# Fitting a minibinder to bacterial hypoxanthine phosphoribosyltransferase

How does a small protein hold a surface where nonpolar side chains, charges and exposed backbone lie side by side? Covering nonpolar atoms is favorable, but every polar group that loses its water needs a new partner. This site on bacterial hypoxanthine phosphoribosyltransferase, a purine salvage enzyme, poses that problem.

Target sequence: MIQNSRTLFMTRGEISRTIQRMGREIRRDYEGKSPLLVGVLKGSFIFMSDLVREISIPLTVDFVQAQSYVSTESTGQVSIASGPLSGLQDRHVLIVEDIVDTGTTISHLMTLFQEENPASLKLCSFLDKPYRRDVPVKVDYLGIVAPNKFVVGYGMDLDQEHRYLPDLWILGDAGSVA

The binder has 74 residues, forming a long N-terminal loop and two helices.

Starting sequence: QDYKYGELVTEKGNTQFIYLDDSSSIKKSWKTVVGELKKQYDKHLKAGNYKKAKAAAKNIINFSEFAAEKLEKQ

Folding the sequences together gives this model.
């Protein structure tokens, strides 16, 4: 059996301290607003679970799952397979992502959510690769700028593998497959 | 025991700080991110990919706004 080479990027302790900071920032800004936090499945589920407990104010939680559709006539379209496309009006909505890189999916999602006239719409991401953008995106609450490497763990995957790892790892490319 | 995080190696091998914990780390992160986005802007201009060049420019503004907002709240 060939093991993938991997390099530790962030320990679970470092992740926890980062989320504590993010929780304080969000709590300060959303106190008394009863925000709706919407996690983007699947990668955000662990981060969302930790984040809401660090925010620790009255809030509600929901999830969306975006996927690409291939129609008979076109390819590369992104659509929402499930999630709260109604009931956002006049809500303070915070989208929660594990990582933003090209920004294509999250930009589309924010456009769809904005059409529902929320009281506010902002983006929280644990990792960001702003140098990977294909479209404009503003991340309002950010954990850390990630290296330009493939990162797994803490809900982030390669081919559905590694999501369960408690730490964040950079995968090597020494000819092994994850 | 704890592994130190927050160091990035750029394309040229330079170590960069990616912390967002205090004013110094926010400023260093801003310089790093804007520097990389300017490189992407130049690369896309040379390649004739004006859509991506425009996106890089807007993302420089977006990250600068983020950094300024965080510094205001320090």
């Amino acid at each position: 059996m060939i093991q993938n080479s991997r390099t530790l990027f962030m320990t679970r302790g470092e992740i926890s301290r980062t989320i504590q900071r993010m929780g304080r920032e969000i709590r300060r800004d959303y106190e008394g607003k009863s925000p709706l936090l919407v996690g983007v499945l699947k990668g955000s589920f662990i981060f969302m679970s930790d984040l809401v407990r660090e925010i620790s104010i009255p809030l509600t939680v929901d999830f969306v799952q975006a996927q690409s559709y291939v129609s008979t006539e076109s390819t590369g379209q992104v659509s929402i397979a499930s999630g709260p496309l109604s009931g956002l009006q006049d809500r303070h909505v915070l989208i929660v992502e594990d990582i933003v890189d090209t920004g294509t999916t999250i930009s589309h999602l924010m456009t769809l959510f904005q059409e529902e006239n929320p009281a506010s719409l902002k983006l929280c991401s644990f990792l960001d690769k702003p140098y990977r953008r294909d479209v404009p995106v503003k991340v309002d609450y950010l954990g850390i700028v990630a290296p330009n490497k493939f990162v797994v763990g803490y809900g982030m995957d390669l081919d559905q593998e590694h999501r369960y790892l408690p730490d964040l790892w950079i995968l090597g490319d020494a000819g092994s497959v994850a | 025991q704890d592994y130190k995080y927050g160091e990035l190696v750029t394309e040229k091998g330079n170590t960069q700080f990616i912390y967002l914990d205090d004013s110094s780390s926010i400023k260093k992160s801003w310089k790093t991110v804007v520097g990389e986005l300017k490189k992407q802007y130049d690369k896309h201009l040379k390649a004739g990919n004006y859509k991506k060049a425009k996106a890089a420019a807007k993302n420089i503004i977006n990250f600068s706004e983020f950094a300024a907002e965080k510094l205001e709240k320090q």

All structures and binding effects here are computed estimates, still awaiting experimental confirmation. Each step makes one or more swaps in the incumbent, the best design so far.

## 1. N59->K

Against the starting design, N59->K is predicted to be far worse. From helix 2, asparagine hydrogen-bonds to the backbone of target V135 and V137 and rests against R133 and P136. With lysine, no reliable pose emerges. A long, charged side chain probably cannot reproduce the compact amide's bonding geometry.

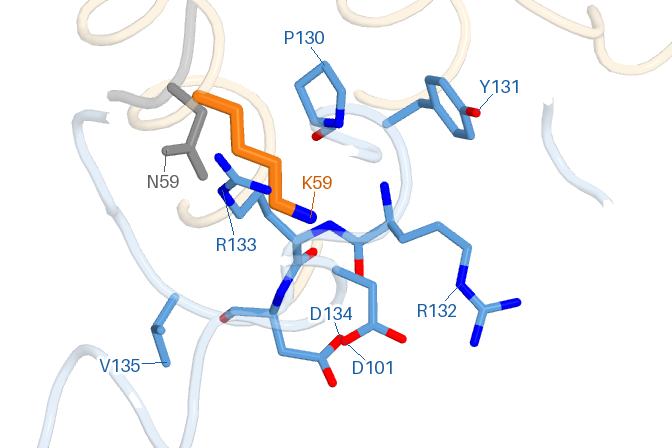
N59->K laid onto the earlier pose near target D101 and P130 through V135, with the old side chain gray, the new one orange and target residues blue. Only one of the repeated predictions is pictured each time, with dashes for its possible hydrogen bonds; a bond that most other predictions lack is treated as absent in the text.

## 2. K58->V

The predicted grip loosens with K58->V. This helix 2 lysine lies against target P136, whereas the variant cannot be placed with confidence. Valine may lack the reach, and its branched shape generally suits helices poorly.

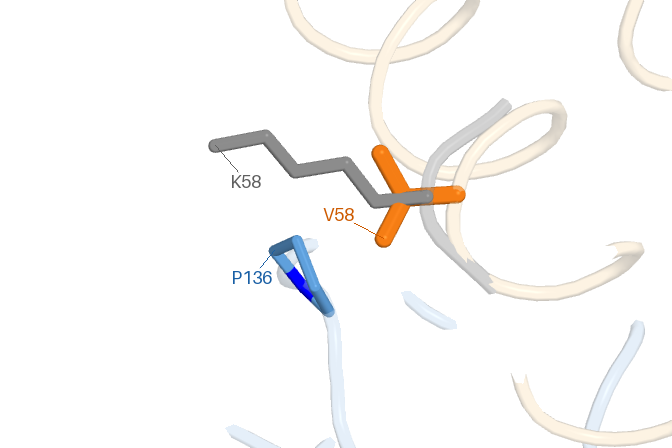
K58->V beside target P136.

## 3. K52->Q

For predicted binding, K52->Q is about neutral. Lysine in helix 2 forms a salt bridge with target D134, while glutamine finds no lasting partner. The bridge therefore seems to contribute little, as is common for ion pairs exposed to water. The starting design remains the incumbent.

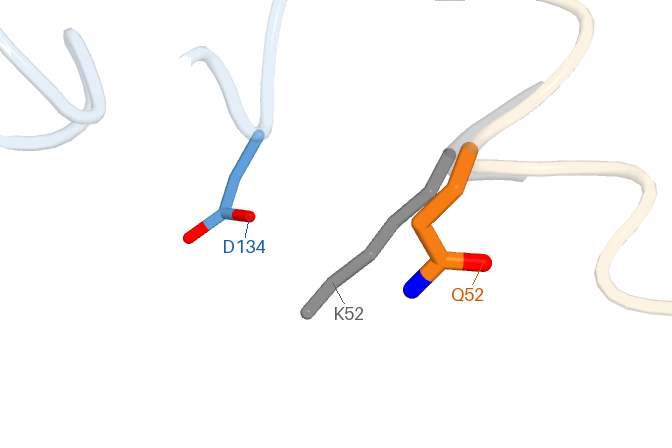
K52->Q beside target D134.

## 4. Q40->K

The Q40->K swap increases the binder's predicted affinity. Glutamine in helix 1 only grazes target Y131. In a shifted pose, lysine hydrogen-bonds to the backbone of target Y131 and R133, plausibly because its longer chain brings a donor within reach of the carbonyl oxygens. K40 is carried forward.

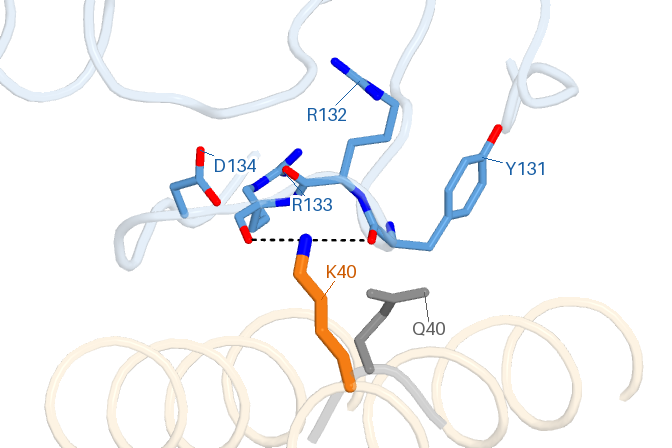
Q40->K beside target Y131, R132, R133 and D134.

## 5. L37->M and K40->R

Compared with the incumbent, L37->M with K40->R is predicted to be worse. The pose moves, and binder position 37 in helix 1 trades target Y131 for P130. Arginine keeps lysine's backbone hydrogen bonds, leans on target Y131 and R132, and pairs with D134. Meanwhile, binder K73 loses its packing against target R28.

Local gains need not improve the whole interface. Neither swap can be blamed alone, and both are dropped.

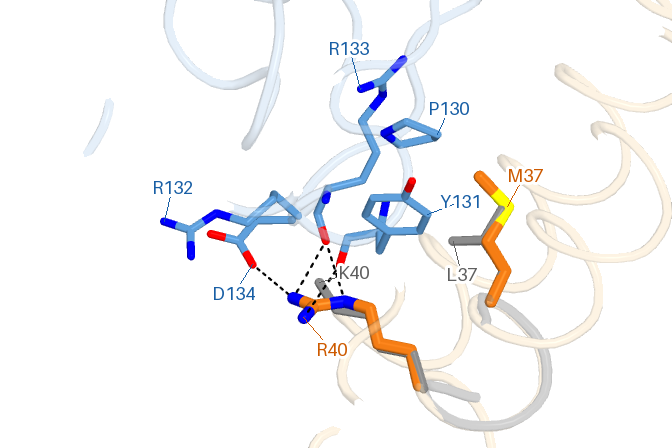
L37->M and K40->R beside target P130 through D134.

## 6. V33->E

The modelled grip loosens sharply with V33->E. Valine in helix 1 nestles against target P130 and V145, and the glutamate variant has no dependable pose. The likely cost is stripping water from a carboxylate beside nonpolar side chains that cannot compensate.

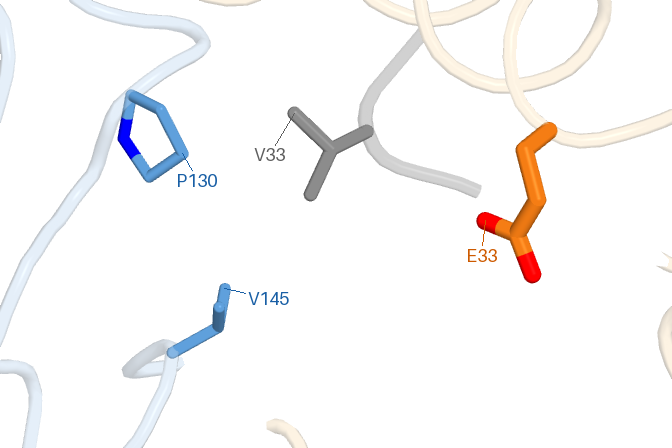
V33->E laid onto the earlier pose beside target P130 and V145.

## 7. K4->E and N62->K

For predicted binding, K4->E with N62->K is highly detrimental. Binder K4, in the loop, has no steady partner at this stage. N62, in helix 2, hydrogen-bonds to the backbone of target V137 and lies against V137 and K138. The variant's placement is uncertain. Losing the amide is the likelier cause, by analogy with step 1, but the swaps are not tested separately.

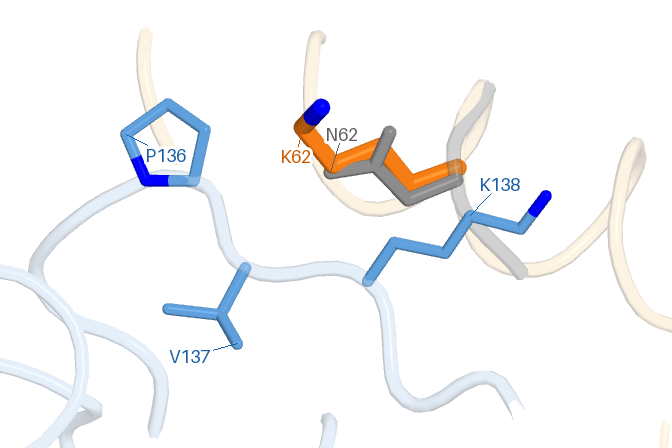
N62->K beside target P136, V137 and K138.

## 8. K70->R

The K70->R swap raises the computed affinity. At this helix 2 position, either residue forms a salt bridge with target E25 while sitting near the like-charged R21. Arginine also packs against E25, so its broad guanidinium group may make a snugger ion pair. R70 joins the incumbent.

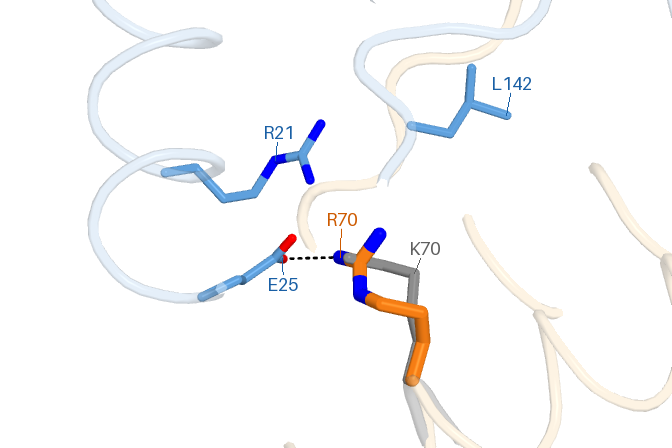
K70->R beside target R21, E25 and L142.

## 9. E36->R and A55->V

Set against the incumbent, E36->R with A55->V is predicted to be better. Binder position 36, in helix 1, touches target Y131 before and after. In helix 2, valine retains alanine's contacts with target V135 and P136 and also reaches D134, while binder K52 loses its bridge to that aspartate. Fuller packing, the charge reversal or both could explain the gain. Both swaps are kept.

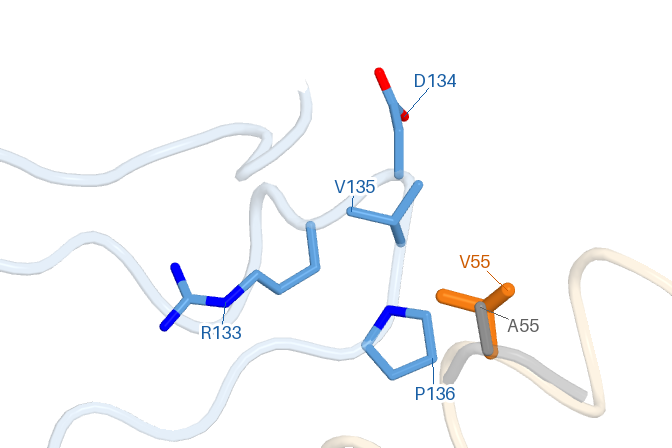
A55->V beside target R133 through P136.

## 10. F63->H

With F63->H, the predicted grip slackens greatly. Phenylalanine in helix 2 covers target P130 and V145, the patch that binder V33 also uses. Histidine holds no steady contact. Although aromatic, it is probably too small and polar for this surface.

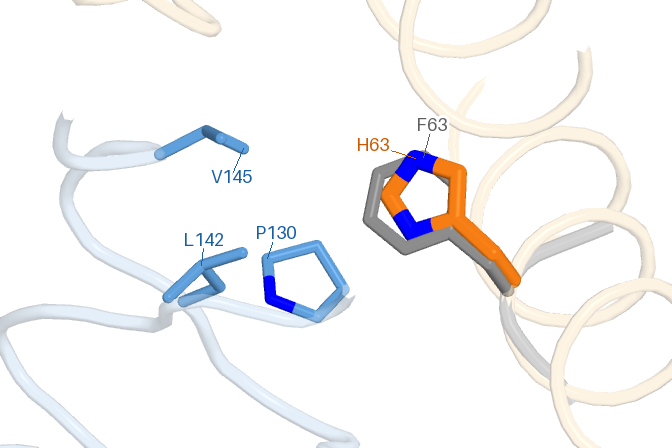
F63->H beside target P130, L142 and V145.

## 11. Q16->E and I18->L

For modelled binding, Q16->E with I18->L is beneficial. Loop position 16 stays peripheral, brushing target A146 and P147 before and V145 and P147 after. Binder I18 only skims target I144 and V145, but leucine settles against V145, and their backbones hydrogen-bond.

As the pose shifts, binder F17 gains target I170, while binder Y3, Y5 and L8 lose packing contacts. The closer backbone pairing may outweigh these losses, though this step cannot divide the credit. Both swaps go forward.

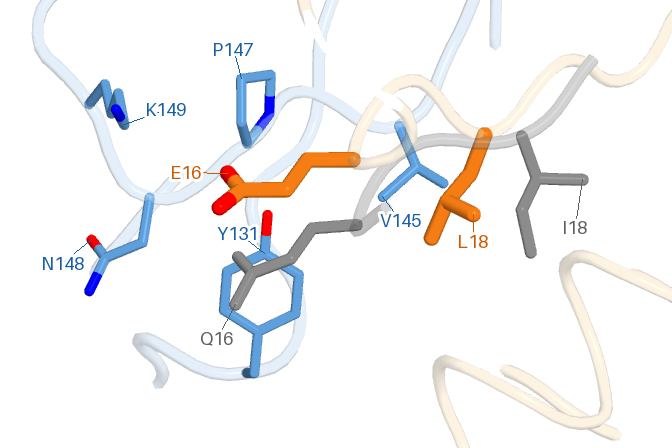
Q16->E and I18->L beside target Y131, V145 and P147 through K149.

## 12. Y5->G

The Y5->G swap increases the expected affinity. Neither residue at this loop position holds a steady target contact, so local contacts do not explain the result. The pose changes: binder N14 gains target Y131, binder F17 leaves target I170, and binder E65 loses a salt bridge with target K138. Glycine's flexibility may let the loop settle differently. G5 is retained.

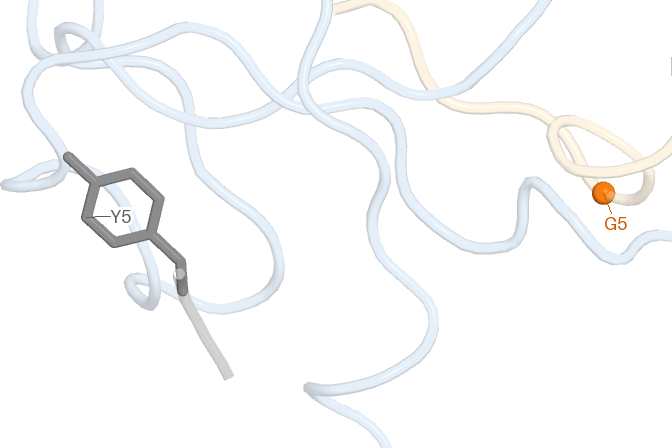
Y5->G, with the old binder laid onto the new pose and no target residue close enough to draw.

## 13. L18->I

Relative to the incumbent, the reversal L18->I is predicted to be worse. Isoleucine preserves the backbone hydrogen bond with target V145 but loses the packing there. Binder D2, N14 and R70 also lose contacts. This single swap supports leucine in the present loop, perhaps because branching farther from the backbone fits V145 better. L18 stays.

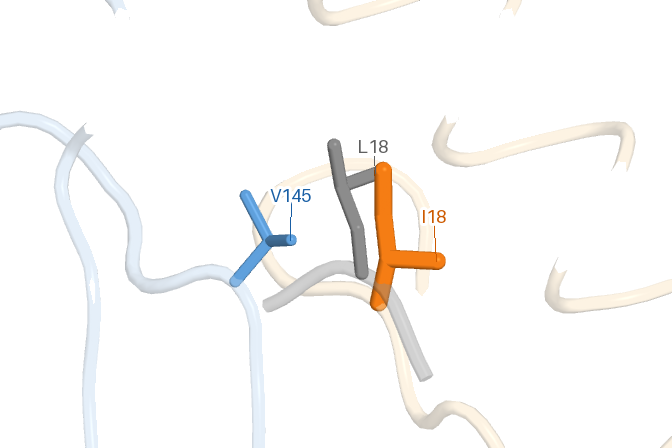
L18->I beside target V145.

## 14. D2->E

The predicted grip neither tightens nor loosens appreciably with D2->E. Near the start of the loop, aspartate makes a backbone hydrogen bond to target D101, despite their like charges, and hydrogen-bonds to T102. Glutamate instead forms a salt bridge with target R132. The exchange appears roughly even, and D2 stays.

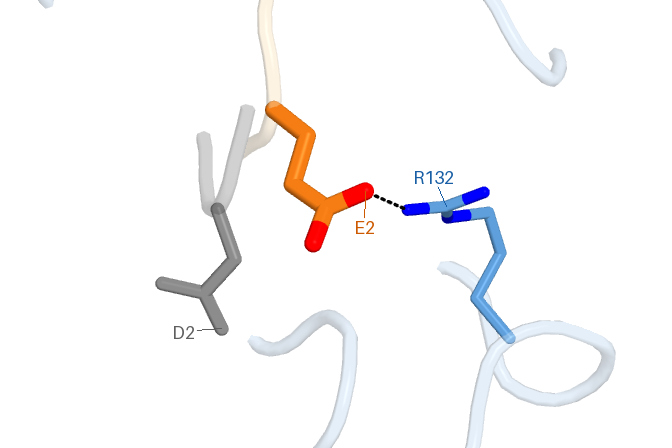
D2->E beside target R132, with the old binder laid onto the new pose.

## 15. F17->L

For computed binding, F17->L is essentially neutral. The loop phenylalanine spans target F9, I144, A146 and P147, while leucine keeps only F9 and I144. Elsewhere, binder N14 leaves target Y131, and binder E69 is no longer close to the like-charged target D140. These changes may offset each other, or the remaining nonpolar contact may suffice. F17 stays.

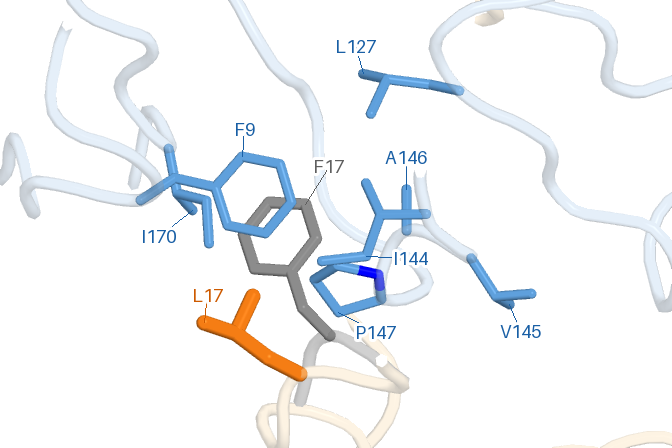
F17->L among target residues including F9, I144, A146 and P147.

## 16. L20->F

The L20->F swap greatly decreases predicted affinity. The loop leucine sits against target L142, whereas phenylalanine merely grazes target T7 in an altered pose. Binder V33 loses target V145, binder F63 loses target P130, and binder N14 loses target Y131. The ring probably does not fit leucine's space and disturbs packing elsewhere. The incumbent stands.

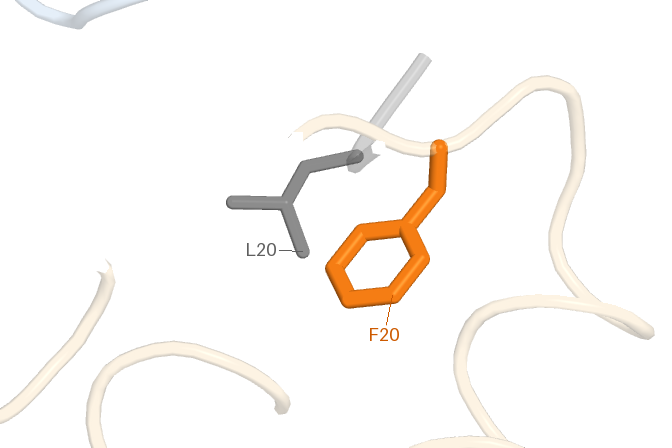
L20->F, with the old binder laid onto the new pose and no target residue close enough to draw.

## What this target wants

The best design is the incumbent from step 12, predicted to bind far better than the start. It carries Y5->G, Q16->E, I18->L, E36->R, Q40->K, A55->V and K70->R, and its interface is modelled with confidence.

Final sequence: QDYKGGELVTEKGNTEFLYLDDSSSIKKSWKTVVGRLKKKYDKHLKAGNYKKAKVAAKNIINFSEFAAERLEKQ

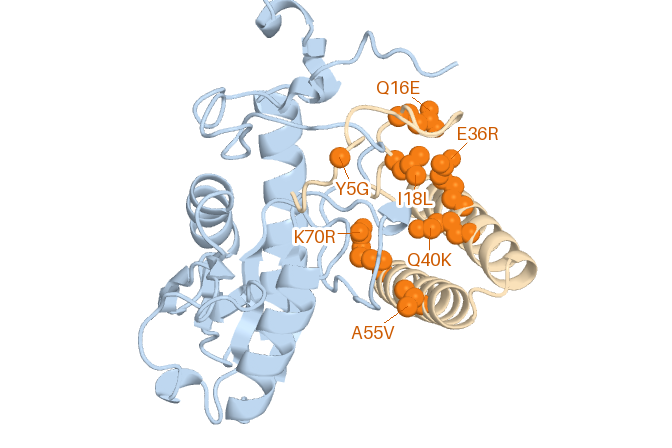
The final complex, with the target pale blue, the binder pale orange and side chains that differ from the start as orange spheres.

The predictions favor a closely fitted nonpolar center. Binder V33 and F63 cover target P130 and V145, binder L20 meets target L142, and binder L18 engages target V145 through both side chain and backbone. Position 17 accepts phenylalanine or leucine.

Around this center, they favor side chains that hydrogen-bond to the target's loop backbone: asparagine at binder position 59, probably also at 62, and lysine at 40. They also prefer binder K58 against target P136, binder R70 against target E25, and glycine over tyrosine at binder position 5. E16, R36 and V55 arrive only in paired swaps, so their individual value is unknown, while the K52 salt bridge appears dispensable.

The predictions argue against putting charge or polarity on the nonpolar patch, enlarging L20 to phenylalanine, or replacing a backbone-binding asparagine with lysine.